Substitutions in a minibinder against an AbiEii/AbiGii toxin family protein

The target was a bacterial nucleotidyl transferase of the AbiEii/AbiGii toxin family: MSPQSLLPDTISWRMDKTLTVINELEAEGVIGRYAIGGAIGLMFYVEPTATYDLDVFCYLPQSGLLIDLGPLYADLAKRGYQPTEGEHVSIEGIPVQFLPPSTDLVKEALDEALDKEFGGVQTRVFQYEHLLAIMAETNRSKDKLRIAQALESAQPDQEKLNDILTRHNLLDKWSRITA

The starting design was a 68-residue minibinder: RKIRRVIVREERLSDEMVRVTMKVIDDDGGVGEATVFIQAGVRFRIEVTDDTVTVVPDSGTRAVRFEQ

Backbone model:
Amino acid sequence: MSPQSLLPDTISWRMDKTLTVINELEAEGVIGRYAIGGAIGLMFYVEPTATYDLDVFCYLPQSGLLIDLGPLYADLAKRGYQPTEGEHVSIEGIPVQFLPPSTDLVKEALDEALDKEFGGVQTRVFQYEHLLAIMAETNRSKDKLRIAQALESAQPDQEKLNDILTRHNLLDKWSRITA
Amino acid sequence: RKIRRVIVREERLSDEMVRVTMKVIDDDGGVGEATVFIQAGVRFRIEVTDDTVTVVPDSGTRAVRFEQ
Repeated sequence: MSPQSLLPDTISWRMDKTLTVINELEAEGVIGRYAIGGAIGLMFYVEPTATYDLDVFCYLPQSGLLIDLGPLYADLAKRGYQPTEGEHVSIEGIPVQFLPPSTDLVKEALDEALDKEFGGVQTRVFQYEHLLAIMAETNRSKDKLRIAQALESAQPDQEKLNDILTRHNLLDKWSRITA
Repeated sequence: RKIRRVIVREERLSDEMVRVTMKVIDDDGGVGEATVFIQAGVRFRIEVTDDTVTVVPDSGTRAVRFEQ
């Protein structure tokens, strides 16, 4: 049974089971180092919102120009988990997508992710300032709204955020989004 | 059973990476999905047979195959 003290009831009772499966994938080498990003990662720092997909950022085997999720999906299928519409696999009731780091910023976020716990299950989560910077880098309409809502809920470490934004050439983008 | 439809979707994740998702529908309504990540700017083709879908990049790297 998962603890419900930190996350909304809509996902809290099953998240610990989902994270247990992902930890098994990592321990068995099916995926490399992983961390939680996206909306669920953000919920570790700010007031939760509605239904979320679980974004698992991880290193994956690469052959030439391709990263193929086929071996991962085959392993998940053996465990009874099949892909669903929208590039997700439902794992213990939570829609999960697996994403390689697509930029230097996301690679940094993954490499520097923080150890966290949910329901007695150890996991790893992007830092708040990295989550904000990644949303600014992606800069979709929903990312702008999500940044605004996050900042109303919790303040980042401004020095750390500015350092990240500067090193990844995002300061101008951030200024425009938050203006 | 044989493949009736392949729906291909590309999503640019960054200046360097694209996600290609293929939804594979067979003639009895079964659905499969395959996902690959490929370097942005790499051209590729989708090859479909009765029972496979293969992503073949122009540079000759390893092809990805979905089998139902």

The site centred on the target's L66–D68 strand and the flanking L65 and L69, which paired with binder strand 3 through backbone hydrogen bonds. Beside it lay the target's Q97–D104 stretch and P83–E87 loop. All structures and binding outcomes here came from modelling and scoring complexes, with nothing measured. Each trial modified the best design so far, called the parent.

Trial 1 made V64A in binder strand 6, where valine rested against target D68. The variant was predicted to bind about as well as the parent, which stayed. Alanine still reached D68, and binder V36 gained contact with it, so the larger side chain seemed dispensable.

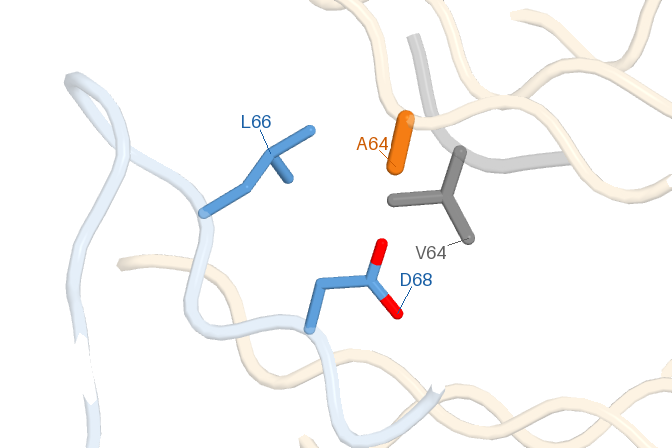
V64A beside target L66 and D68, with the old side chain gray, the new one orange and target residues blue. The close-ups each come from a single predicted structure, whose polar contacts are dashed; a bond that most other predictions lack is treated as absent in the text.

Trial 2 made F37S in strand 3. The phenylalanine lay against target I67, L69, L99 and P100, and its backbone bonded to I67. The substitution decreased predicted affinity and was dropped. The variant could not be placed reliably on the target, plausibly because a small polar serine cannot cover that hydrophobic patch.

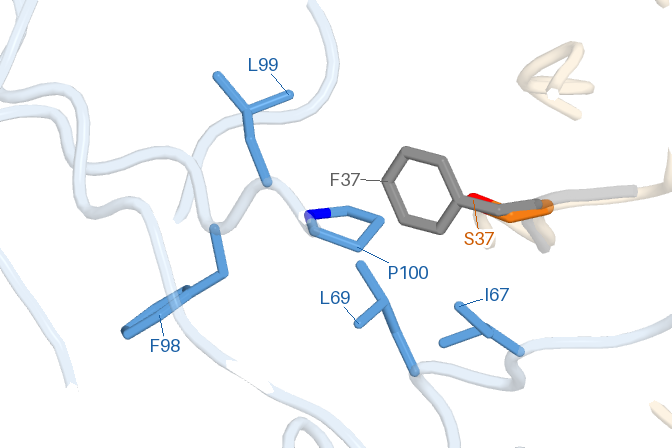
F37S laid onto the parent's pose, with target I67, L69, L99 and P100.

Trial 3 made E33Y in strand 3, where glutamate only grazed target P83, E85, G86 and E87. Scoring placed it far above the parent, and it became the new parent. Tyrosine packed against P83, T84 and E85 and hydrogen-bonded to E85. It probably helped both by covering the loop and by removing a negative charge near the target's glutamates.

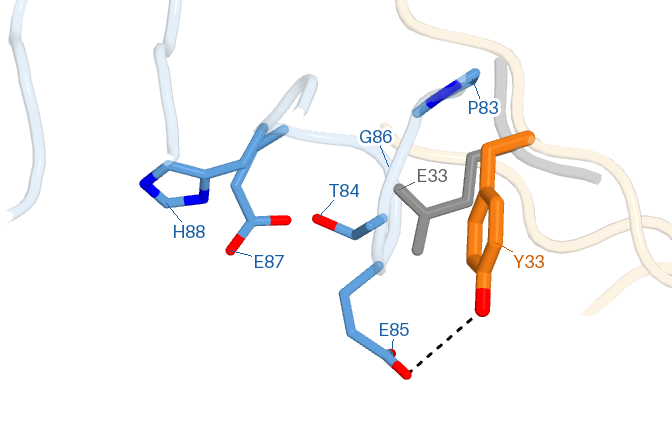
E33Y beside target residues P83 to H88.

Trial 4 made P57F in strand 5, where proline touched target L66. It likely won on binding, according to the prediction, and was carried forward. The ring reached target L65 as well as L66, and this wider hydrophobic cover apparently outweighed binder I38 losing contact with L66.

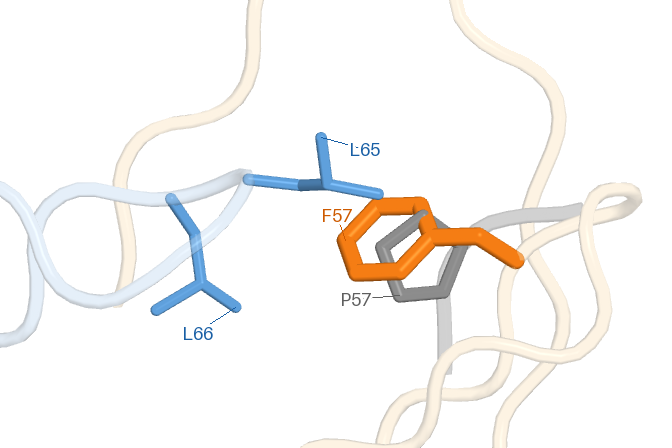
P57F with target L65 and L66.

Trial 5 made L13A in strand 1, where leucine made only glancing contact with target L99 and S102. Predicted binding was greatly diminished, so the leucine stayed. No reliable binding mode emerged. Such light contacts do not explain the loss, though leucine may support the binder's own fold.

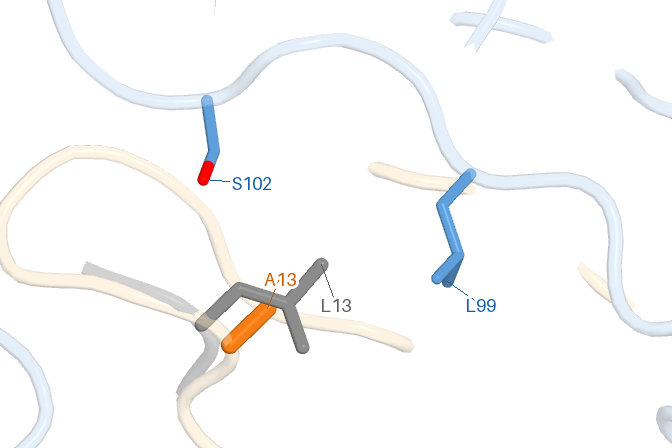
L13A near target L99 and S102.

Trial 6 made V36A in strand 3, where valine sat against target L66 and D68. The variant showed poorer computed binding and was set aside. Alanine merely brushed L66 and I67, suggesting that a methyl group was too small to fill the space beside the paired strands.

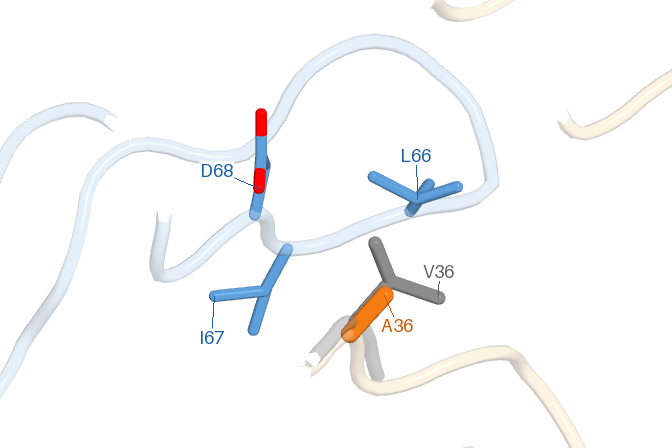
V36A with target L66, I67 and D68.

Trial 7 combined T35V in strand 3 with A63H in strand 6. The threonine had a backbone bond to target L69 and touched L69 and Y73, while the alanine scarcely reached target L66. The variant was predicted to bind tighter and became the parent. Valine kept the threonine's contacts, histidine packed against L66 and hydrogen-bonded to target D68, and binder T21 gained a hydrogen bond to target E87. Either valine's nonpolar surface or histidine's reach could account for the gain.

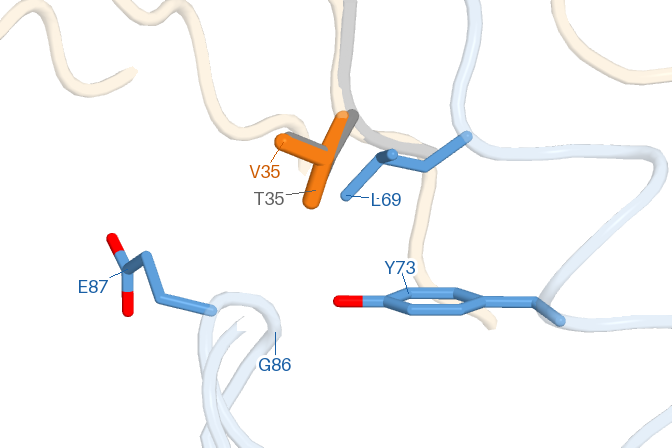
T35V among target L69, Y73, G86 and E87.

Trial 8 combined S14W in strand 1 with R65K in strand 6. The serine hydrogen-bonded to the backbone of target S102, and the arginine formed a salt bridge with target D68. The pair sharply decreased predicted affinity and was dropped. Lysine kept the bridge, but tryptophan traded S102 for the target's F57 and L99. Binder M17 also lost target P100, and binder T61 lost target L65. The bulky ring may have shifted the binder, although neither substitution was tested alone.

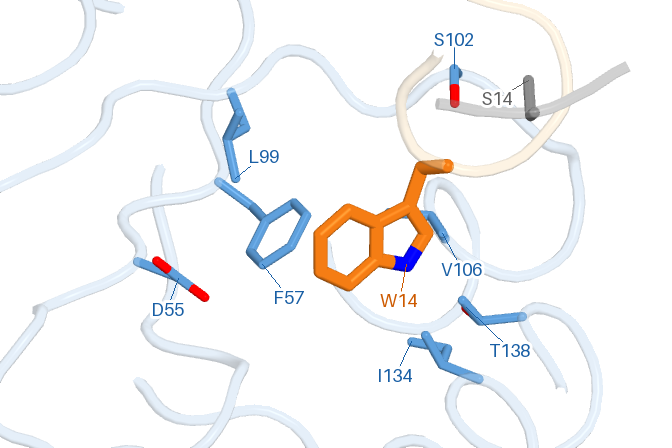
S14W with nearby target residues, including F57, L99 and S102.

Trial 9 made T21V in strand 2, where threonine touched target G86 and E87 and hydrogen-bonded to the latter. Scoring placed it roughly level with the parent, which was retained. Valine kept only the G86 contact, so the hydroxyl's bond probably contributed little.

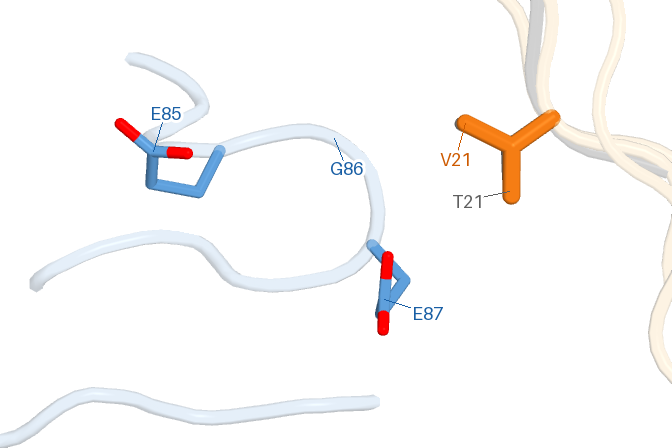
T21V beside target E85, G86 and E87.

Trial 10 made R9K in strand 1, where arginine formed a salt bridge with target E87. The prediction was a likely tie, and arginine stayed. Lysine preserved the bridge, while binder T21 lost its hydrogen bond to E87. Either positive side chain seemed to serve.

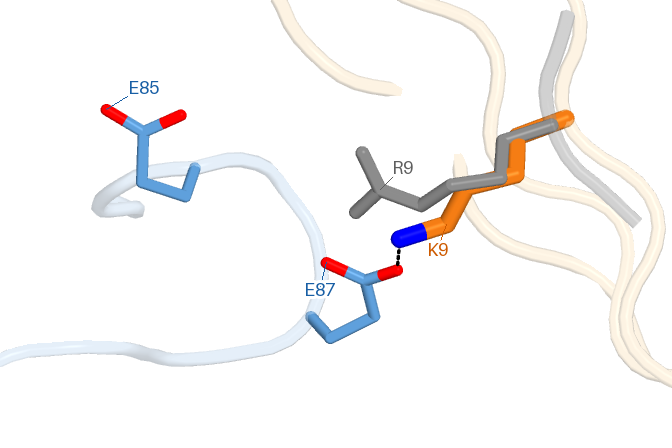
R9K with target E85 and E87.

Trial 11 combined R9Q and E11W in strand 1, replacing that same bridging arginine and a glutamate with no lasting target contact. Modelled binding was diminished, and neither was kept. Neither new residue engaged the target consistently, and binder T21 and T61 lost packing against target E87 and L65, respectively. The missing salt bridge was a plausible cause, but tryptophan may have contributed.

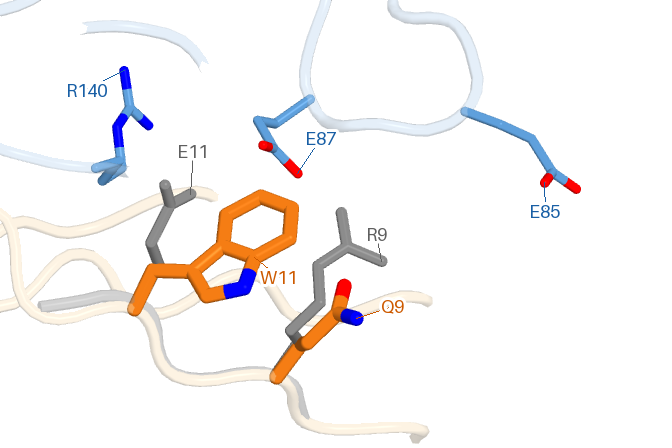
R9Q and E11W with target E85, E87 and R140.

Trial 12 combined R19S in strand 2 with V36I in strand 3. The arginine lay against target E87 and hydrogen-bonded to target Q97, while the valine touched target L66 and D68. The variant showed far poorer predicted binding and was discarded. Serine made no persistent contact, and isoleucine kept only D68. Binder V55 lost L66 too, and binder T21 lost its bond to E87. Either substitution could have been responsible.

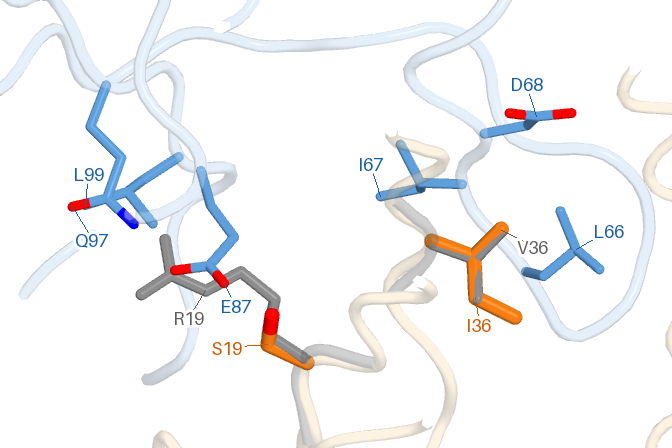
V36I and R19S with target L66, D68, E87 and Q97.

Trial 13 combined F37Y, at the ring lying against target I67, L69, L99 and P100, with R65V, at the arginine bridging to target D68. The variant was predicted to bind tighter, and both were carried forward. Tyrosine kept the ring's contacts and added a hydrogen bond to the backbone of target F98, whereas valine hardly reached D68. Binder H63 gained a bond to target S63, binder E16 came near the like-charged target D104, and binder T21 and T61 lost target E87 and L65, respectively. Satisfying a backbone polar group beside a hydrophobic patch could explain the gain, but tyrosine's share was not isolated.

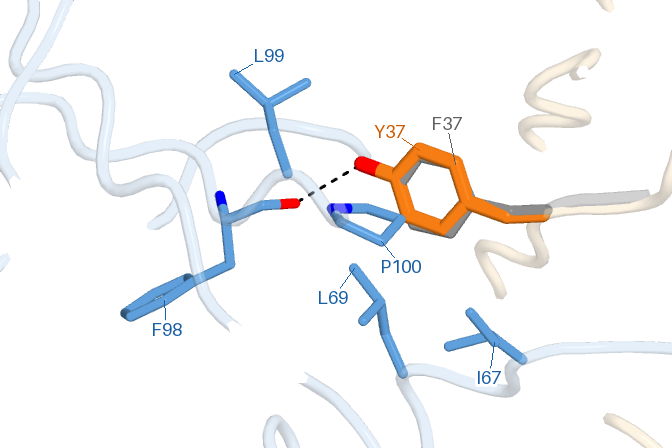
F37Y among target I67, L69, F98, L99 and P100.

Trial 14 made R19Y, replacing the arginine that spanned target E87 and Q97. The substitution greatly decreased predicted affinity, so arginine stayed. Tyrosine touched and hydrogen-bonded to E87 but missed Q97, and binder S14 and V35 lost packing against target S102 and G86, respectively. Together with trial 12, this suggested that arginine's reach to Q97 and its charge near E87 mattered.

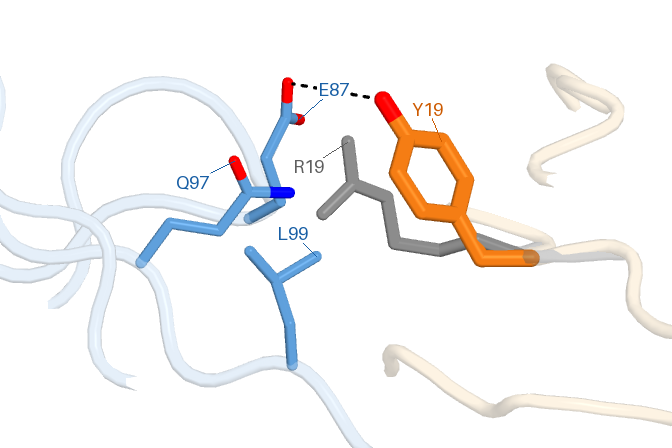
R19Y with target E87, Q97 and L99.

Trial 15 combined R5Q in strand 1 with E16Q in a loop. The arginine had no regular target partner, and the glutamate sat near target D104. Scoring placed the pair about level with the parent, which stayed. Q5 remained unengaged and Q16 skimmed target S102 and T103, so any repulsion from D104 was probably mild.

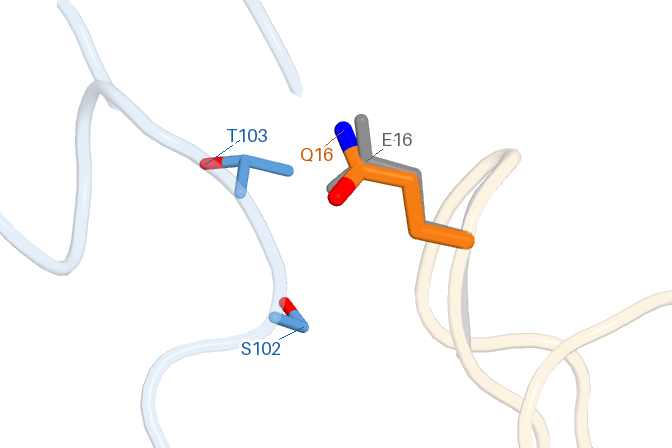
E16Q near target S102 and T103.

Trial 16 combined S14D, at the serine bonded to the backbone of target S102, with Y33E, at the tyrosine covering target P83, E85 and G86. The pair likely lost on binding, by the prediction, and was not kept. Aspartate hydrogen-bonded to S102 and touched target T103, while binder E16 left target D104 for S102 and T103. Glutamate at 33 bonded to the G86 backbone but lost the ring's packing. That loss would fit trial 3, though S14D's effect could not be separated.

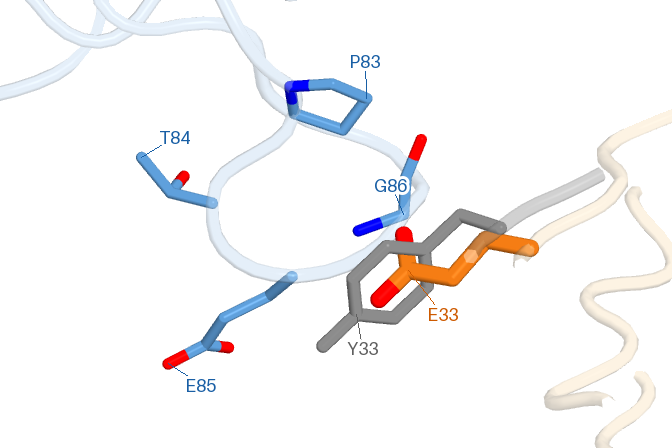
Y33E beside target P83, T84, E85 and G86.

The best design came from trial 13, carried E33Y, T35V, F37Y, P57F, A63H and R65V, and was predicted to bind far better than the start, with a confidently modelled interface: RKIRRVIVREERLSDEMVRVTMKVIDDDGGVGYAVVYIQAGVRFRIEVTDDTVTVVFDSGTRHVVFEQ

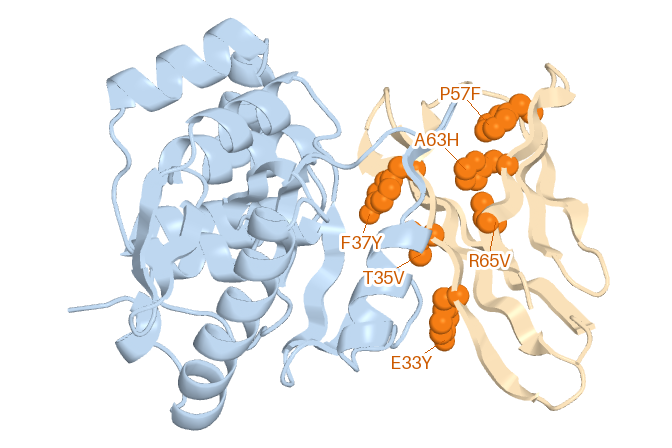
The final complex, with the target pale blue, the binder pale orange and side chains that differ from the start as orange spheres.

For this target, the predictions favored a binder strand paired with the backbone of target I67 and L69 and surrounded by hydrophobic side chains. The clearest preferences were tyrosine at binder position 33 over the target's P83–G86 loop, phenylalanine at 57 over target L65 and L66, valine at 36, and an aromatic ring at 37 against target L99 and P100. Binder V35, Y37 and H63 suited the site, though each arrived with a second substitution.

Around that core, the predictions favored arginine at binder position 19 for target Q97 and E87, leucine at 13 and, less certainly, a positive side chain at 9 and a small hydrogen-bonding one at 14. Binder positions 5, 16, 21 and 64 tolerated the substitutions tried, and the salt bridge from 65 was dispensable. The predictions argued against shrinking 13, 36 or 37, replacing the arginine at 19, putting glutamate at 33 beside the acidic loop and, tentatively, adding bulk at 14.